Biochemist: A methionine sits amid leucines and charged side chains in a largely helical site on this target, a DUF982 domain-containing protein from Pseudaminobacter soli.

The target sequence is: MVSSFFDRPVVVQLGRIDRDRVVVGVREAAQFLLYDWPQDSPARQAAMRACLAAIKGEVSTSAARDAFVAAAREARIYLGE

The starting minibinder, 65 residues long, is: MSELEELEESIINVFYFLLRLAIRISEEPAGGEDEKAARILEILDDKIRATERIIEIIRRLEREQ

Predicted starting complex, target first:
Amino acid sequence: MVSSFFDRPVVVQLGRIDRDRVVVGVREAAQFLLYDWPQDSPARQAAMRACLAAIKGEVSTSAARDAFVAAAREARIYLGE
Amino acid sequence: MSELEELEESIINVFYFLLRLAIRISEEPAGGEDEKAARILEILDDKIRATERIIEIIRRLEREQ
């Protein structure tokens, strides 16, 4: 509600080409989880719920960021911040 | 692929579809229909929770095979 931007961006791999995507907020994270995720997992599902909860103001954007990073690490697409 | 695995995949697709709708409704600017949007979102939350429970049941059945 107040802000959907992360305190720090999250850099993830897009596809098999060494291309990076810089994810700067909850909306961008949700779209990446929906449309560009390599394979489904419980961590992907948890990150999506955290993004929705953050958009609704029920959890912090930091909580959504942490869930997104955890999912990205599990999917082995996390590159840094 | 077993019938349970195919069912699980189908229900996971429904889960993400419902989440997409819920996120879109949550992000739209208020146009004077905020109370209706909130009602729809509550219904979508209930359906999302139901699909999660179905997925869990299917996964338990798969382990018991």

How do they meet?

Structural biologist: The binder's first helix lies across that methionine, Met48, and the target's Leu34 and Leu52, while its second helix forms salt bridges to target Arg49 and Lys56. Every structure and outcome here comes from computation, with nothing measured in a lab.

Biochemist: Take Ala22Phe/Ile23Leu/Glu27Ser/Arg59His. On the target, Ala22 touches Leu52, Ile23 touches Met48, Leu52 and Ile55, Glu27 pairs with Arg27, and Arg59 grazes Pro42 and Gln45. Is it true that predicted binding would be unaffected?

Structural biologist: Yes, essentially, so the start remains the running best. Phe22 also reaches target Lys56 and Leu23 shifts to target Ala30 and Leu34, but Ser27 loses the salt bridge. Gains and losses may cancel.

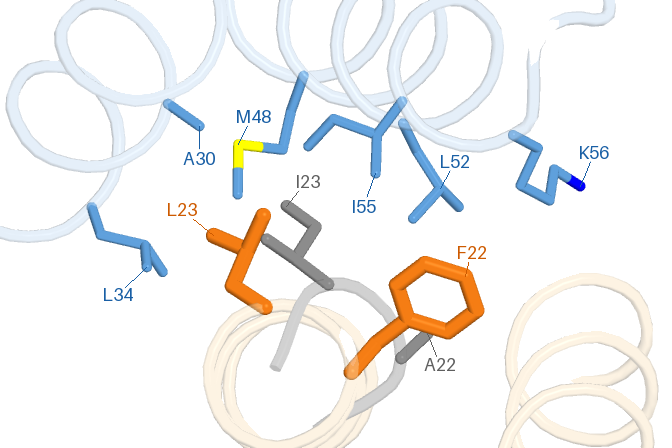
Ile23Leu and Ala22Phe near target Leu34, Leu52 and Lys56, with old side chains gray, new ones orange and target residues blue. The close-ups each come from a single predicted structure, whose polar contacts are dashed; the discussion ignores those that don't recur across predictions.

Biochemist: Suppose Ile12Val/Phe15Ala/Glu27Gln/Asp45Ser were introduced. Ile12 grazes target Asp40 and Gln45, Phe15 rests on that glutamine, and Glu27 and Asp45 pair with target Arg27 and Lys56. What would happen?

Structural biologist: Binding would probably weaken, and the model finds no reliable pose. Removing two salt bridges while shrinking two hydrophobic side chains may cost too much.

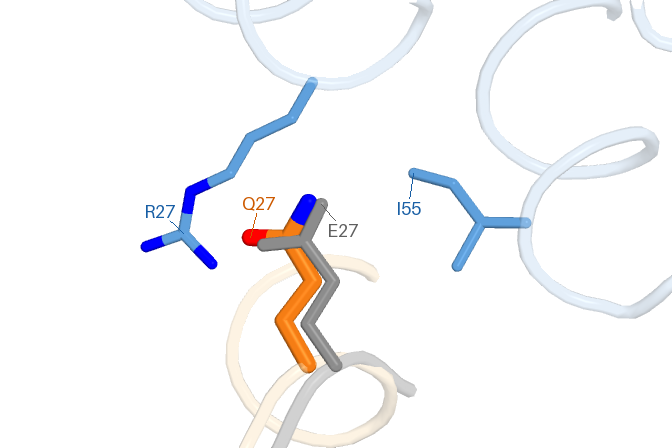
Glu27Gln, overlaid on the earlier pose, near target Arg27 and Ile55.

Biochemist: I'm tempted to drop Leu19Met/Glu27Met/Glu52Arg from the panel. Leu19 lies against target Met48 and Leu52, and the glutamates pair with target Arg27 and Arg49. Would I miss a better binder?

Structural biologist: No, predicted binding declines, and the placement is uncertain. Arg52 would face the target's Arg49, so repulsion is a plausible contributor.

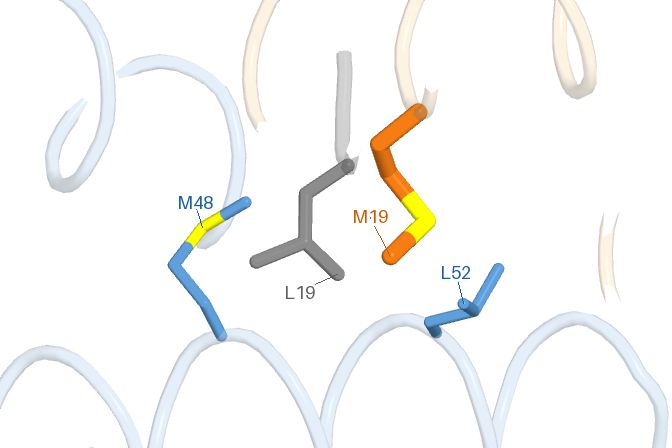
Leu19Met, overlaid on the earlier pose, beside target Met48 and Leu52.

Biochemist: Consider Phe15Ser/Tyr16Gln/Ile23Tyr/Glu52Gln. Tyr16 touches target Leu34, Arg44 and Met48 and hydrogen-bonds to Asp40 and the Gln45 backbone. Phe15 meets target Gln45, Ile23 the patch around Met48, and Glu52 target Arg49. Is this expected to enhance or reduce affinity?

Structural biologist: It is expected to reduce it, with no dependable pose. Much hydrophobic packing changes and a charge pair disappears, so the cause can't be singled out.

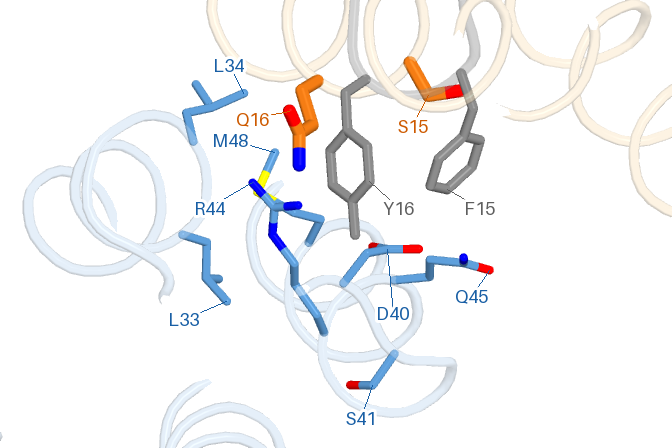
Tyr16Gln and Phe15Ser, overlaid on the earlier pose, near target Asp40, Arg44 and Gln45.

Biochemist: Tyr16Lys/Ala22Met/Glu52Arg/Arg59Glu replaces that tyrosine, the alanine on target Leu52, the partner of target Arg49 and the arginine grazing target Pro42. Is it predicted to bind more strongly?

Structural biologist: No, far more weakly by prediction, and it has no trustworthy pose. Lys16 and Arg52 would bring positive charges near target Arg44 and Arg49, which probably hurts.

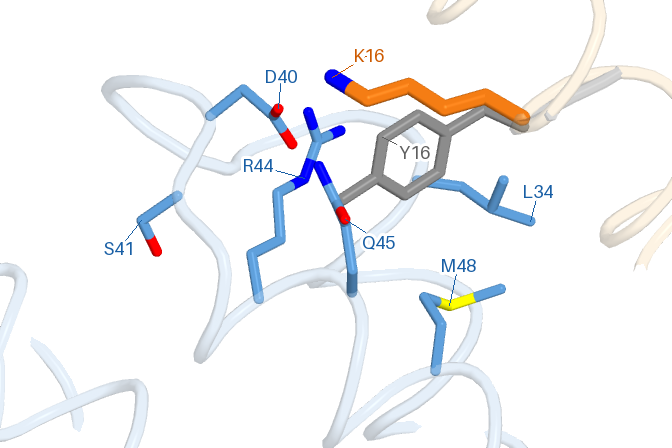
Tyr16Lys, overlaid on the earlier pose, near target Asp40, Arg44 and Met48.

Biochemist: In Tyr16Arg/Glu27Phe/Leu41Thr/Glu52Leu, the old residues touch the target around Arg44 and at Arg27, Lys56 and Arg49, respectively. Does the modelled binder do better?

Structural biologist: No, worse, and the model can't place it with confidence. Losing two acids and adding an arginine likely suits this positively charged site poorly.

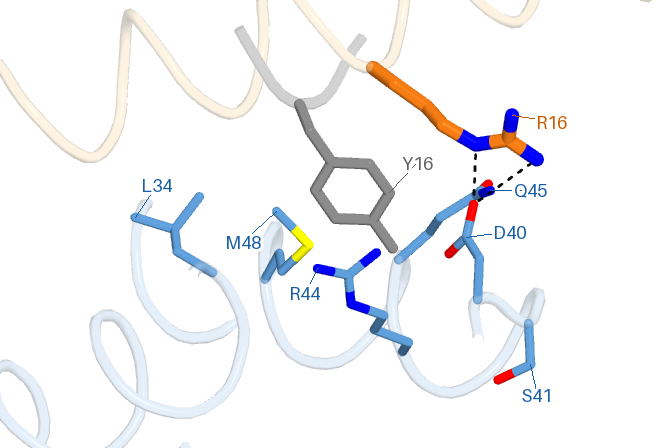
Tyr16Arg near target Asp40, Arg44 and Gln45.

Biochemist: Now Leu19Phe/Ser26Leu/Lys47Ala/Arg49Glu. Leu19 rests on target Met48 and Leu52, Ser26 brushes target Leu52, Ile55 and Lys56, and the other two have no steady contact. Would predicted binding stay the same?

Structural biologist: No, it would rise greatly, and this becomes the running best. Phe19 keeps the leucine's contacts and adds target Arg49, Leu26 settles against target Ile55 and Lys56, and binder Arg20 gains target Tyr35. Glu49 only grazes the target's Arg49, and Ala47 stays clear. Fuller hydrophobic packing and less positive charge could both help, but their shares are unknown.

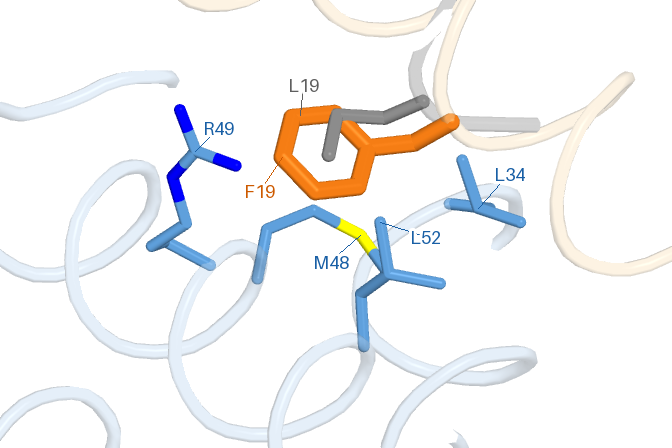
Leu19Phe beside target Met48, Arg49 and Leu52.

Biochemist: Suppose Phe19Ile/Arg20Gly/Leu26Val/Lys36Glu went into that design. Phe19 and Leu26 make the contacts you describe, Arg20 lies on target Leu34 and Tyr35, and Lys36 has no steady partner. What then?

Structural biologist: Binding would probably weaken. Ile19 loses target Arg49, Val26 loses target Lys56, and Gly20 gives up both its predecessor's contacts. The smaller residues seem to cover too little surface, and glycine may loosen the helix.

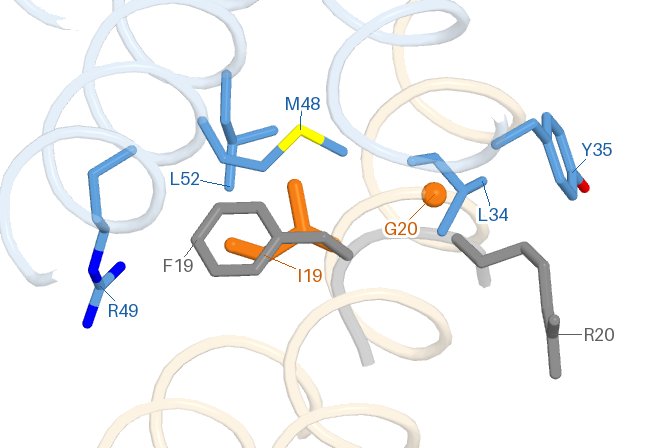
Phe19Ile and Arg20Gly near target Leu34, Tyr35, Met48 and Leu52.

Biochemist: Ile12Ser/Tyr16Asn changes the isoleucine resting on target Asp40 and the tyrosine hydrogen-bonded to it. Would dropping this one mean missing a better binder?

Structural biologist: No, modelled binding declines. Ser12 hydrogen-bonds to target Asp40, while Asn16 touches target Leu34 and hydrogen-bonds to Arg44. Binder Phe19 shifts from target Arg49 toward Ala30 and Leu34. The new bonds apparently don't repay the lost packing in this combination.

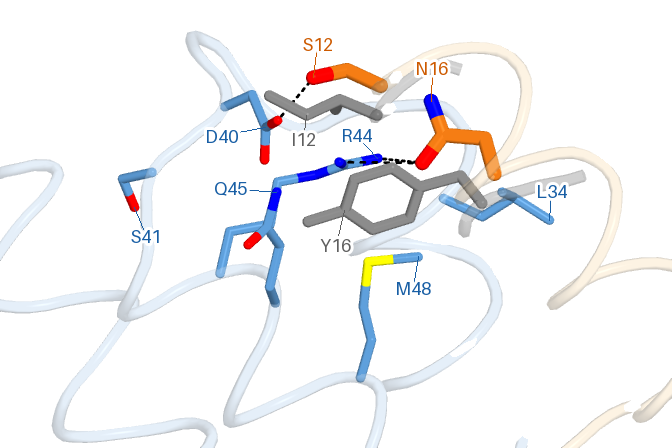
Tyr16Asn and Ile12Ser near target Leu34, Asp40 and Arg44.

Biochemist: With Arg20Tyr/Ala22Ser/Arg24Tyr/Glu52Arg, Arg20 starts on target Leu34 and Tyr35, Ala22 on target Leu52, and Glu52 paired with target Arg49, while Arg24 is free. Should I expect enhanced or reduced affinity?

Structural biologist: Expect it to be sharply reduced. Tyr20 and Ser22 keep the old contacts, but Arg52 loses the salt bridge, and binder Tyr16 lets go of target Leu34 and Gln45. The charge reversal is again a likely culprit.

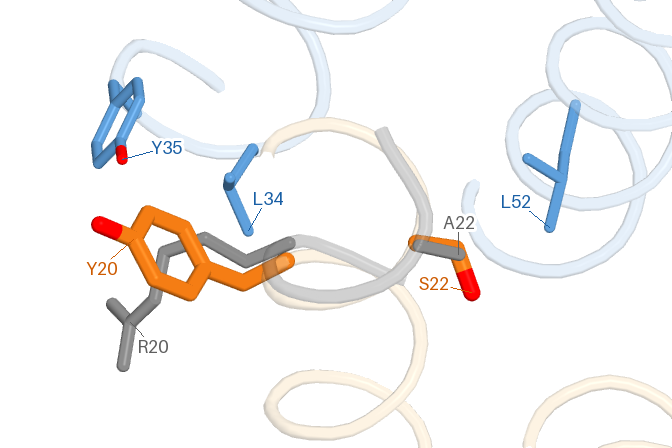
Arg20Tyr and Ala22Ser near target Leu34, Tyr35 and Leu52.

Biochemist: Phe15Gln/Leu26Val/Ile48Tyr alters the contact with target Gln45, the packing on target Ile55 and Lys56, and a light touch on target Arg49 and Leu52. Is stronger binding predicted?

Structural biologist: No, it appears far weaker, with no credible pose. Gln15 and Val26 offer less hydrophobic surface, and Tyr48 may crowd the interface.

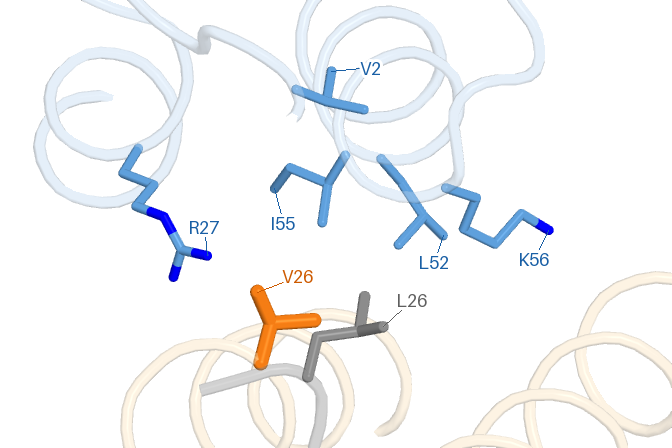
Leu26Val near target Leu52, Ile55 and Lys56.

Biochemist: Is modelled binding better with Phe15Gln/Tyr16Gln/Glu49Tyr? Both aromatic residues touch target Gln45, Tyr16 reaches Asp40 and Met48 there too, and Glu49 skims the target's Arg49.

Structural biologist: No, much worse, and the pose is unresolved. Losing two neighbouring rings along with an acid may leave too little to hold it.

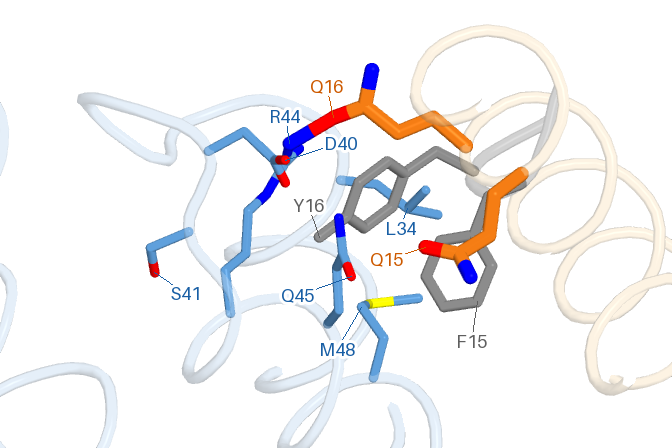
Tyr16Gln and Phe15Gln near target Asp40, Gln45 and Met48.

Biochemist: Take Phe15Leu/Ile23Arg/Glu27His/Ile48Leu. On the target, Phe15 meets Gln45, Ile23 meets Ile55, Glu27 pairs with Arg27, and Ile48 brushes Arg49 and Leu52. Would predicted binding be unaffected?

Structural biologist: No, it would drop steeply, leaving no reliable pose. Arg23 would put a charge into a hydrophobic patch near target Arg27, which seems unfavourable.

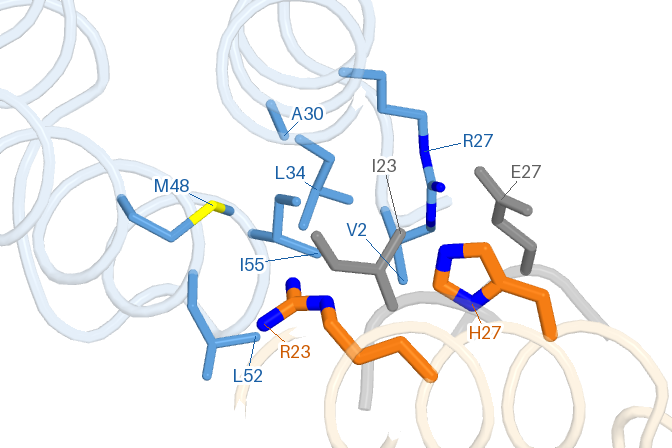
Ile23Arg and Glu27His, overlaid on the earlier pose, near target Arg27, Leu52 and Ile55.

Biochemist: Suppose we introduce Ala22Val/Asp45His/Ile48Leu/Glu52Pro. Ala22 and Ile48 lie by target Leu52, and the acids pair with target Lys56 and Arg49. What happens?

Structural biologist: Binding would probably weaken greatly, and the placement is uncertain. Both acids are gone, and proline may also disrupt the second helix.

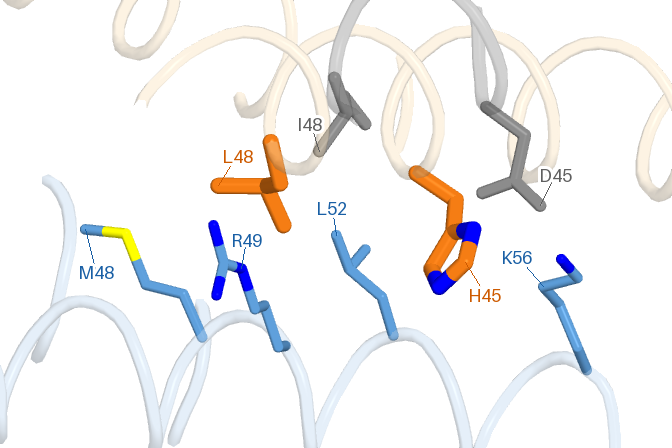
Asp45His and Ile48Leu near target Arg49, Leu52 and Lys56.

Biochemist: I'm tempted to drop Phe15Leu/Ile23Leu/Ala37Leu. Phe15 touches target Gln45, Ile23 touches target Ile55, and Ala37 has no steady contact. Would I miss a better binder?

Structural biologist: Yes, it is predicted to bind better and becomes the running best. Leu15 keeps target Gln45, Leu23 reaches target Ala30, Gln31 and Leu52, and Leu37 stays off the interface. Binder Arg59 gains a salt bridge to target Asp40. Leu23 may fit the patch better, though it also appeared in a design with no net gain.

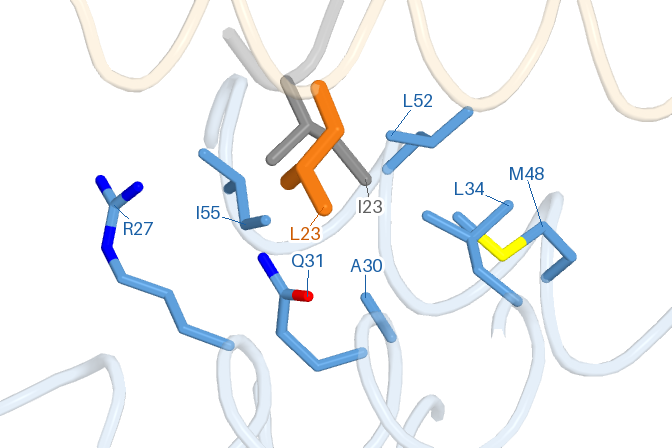
Ile23Leu near target Ala30, Gln31, Leu52 and Ile55.

Biochemist: In that design, Glu27 hydrogen-bonds to target Gln31 and Glu49 has no steady partner. Is Glu27Lys/Glu49Gln expected to enhance or reduce affinity?

Structural biologist: It is expected to reduce it. Lys27 loses the hydrogen bond and merely skims target Arg27 and Gln31, while Gln49 grazes target Arg49. The shift toward positive charge near those arginines may be responsible.

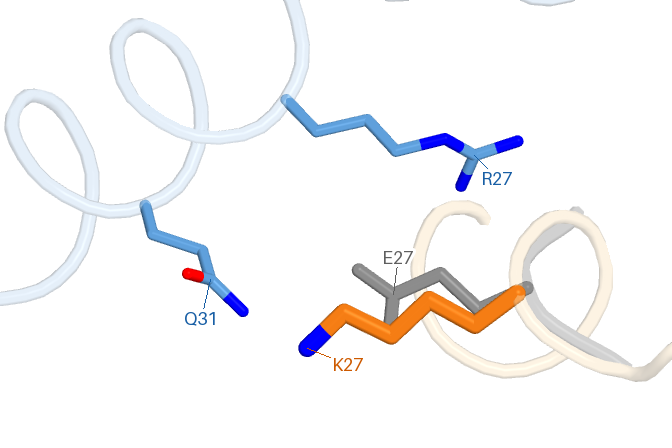
Glu27Lys near target Arg27 and Gln31.

Biochemist: Consider Tyr16Asn/Arg20Glu. Tyr16 touches target Arg44 and hydrogen-bonds to Asp40 and the Gln45 backbone, while Arg20 lies on target Leu34 and Tyr35. Is stronger binding predicted?

Structural biologist: Yes, it appears stronger, making this the running best. Asn16 touches target Leu34 and hydrogen-bonds to Arg44. Glu20 keeps the arginine's packing and adds a hydrogen bond to target Tyr35, and binder Arg59 gains one to the target's Asp40 backbone. Asn16 fared worse alongside Ser12 in an earlier background, so its value probably depends on its neighbours.

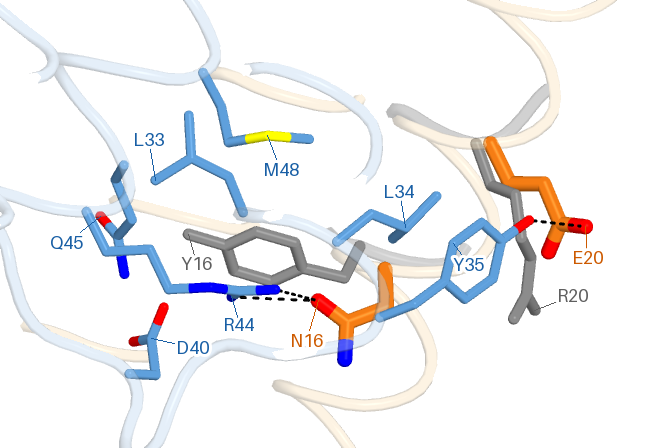
Tyr16Asn and Arg20Glu near target Leu34, Tyr35 and Arg44.

Biochemist: Is modelled binding better with Glu27Val/Ile40Met/Leu41Glu? Glu27 now only grazes target Arg27 and Gln31, and the other two lack steady contacts.

Structural biologist: No, far worse. The pose shifts: Val27 meets target Arg27 and Gln31, but binder Ile12, Leu15 and Asn16 lose target Asp40, Gln45 and Leu34, respectively. Met40 and Glu41 stay off the target, so the contacts don't explain what drives the shift.

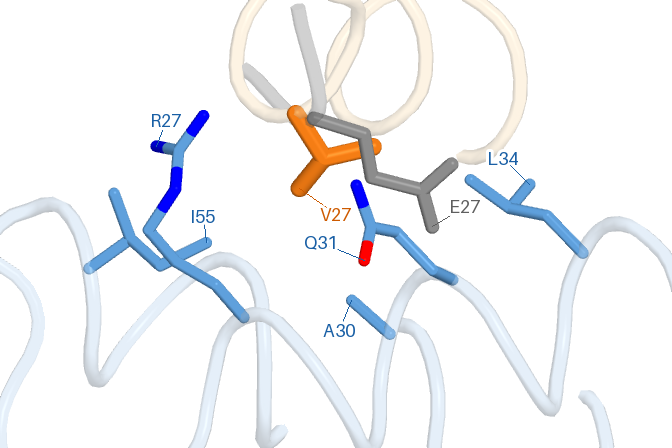
Glu27Val, with the old binder overlaid on the new pose, near target Arg27 and Gln31.

Biochemist: Which design is best overall?

Structural biologist: The one carrying Phe15Leu/Tyr16Asn/Leu19Phe/Arg20Glu/Ile23Leu/Ser26Leu/Ala37Leu/Lys47Ala/Arg49Glu. Its interface is modelled with confidence, and it is predicted to bind far better than the start.

Its sequence is: MSELEELEESIINVLNFLFELALRILEEPAGGEDEKLARILEILDDAIEATERIIEIIRRLEREQ

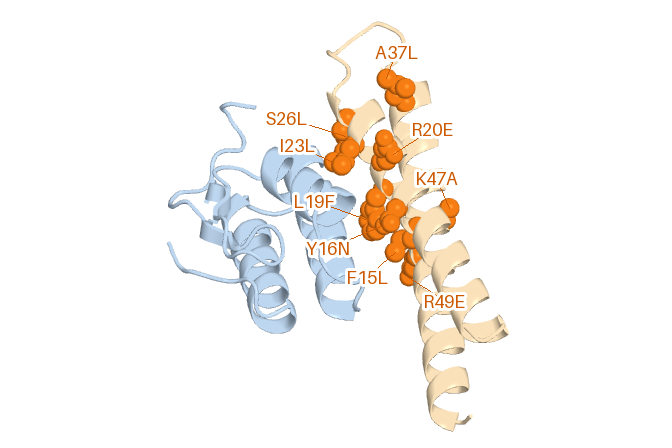
The whole final complex, with the target pale blue, the binder pale orange and side chains that differ from the start as orange spheres.

Biochemist: So what does this target want from a binder?

Structural biologist: The predictions favor a hydrophobic stripe along the first helix: Phe19 on target Met48, small Ala22 and Leu23 on target Leu52, and Leu26 on target Ile55 and Lys56. Ile12 and Leu15 extend it to target Asp40 and Gln45. Beside it, they favor hydrogen-bonding side chains, with Asn16 and Glu20 together engaging target Arg44 and Tyr35. On the second helix, Asp45 and Glu52 pair with target Lys56 and Arg49, and Arg59 with target Asp40.

They disfavor positive charge at binder positions 16, 23, 27 and 52, shrinking Phe19 or Leu26, and polar residues at 15. Every design replacing Glu52 is predicted to bind worse. Because substitutions always come in groups here, each preference remains an inference.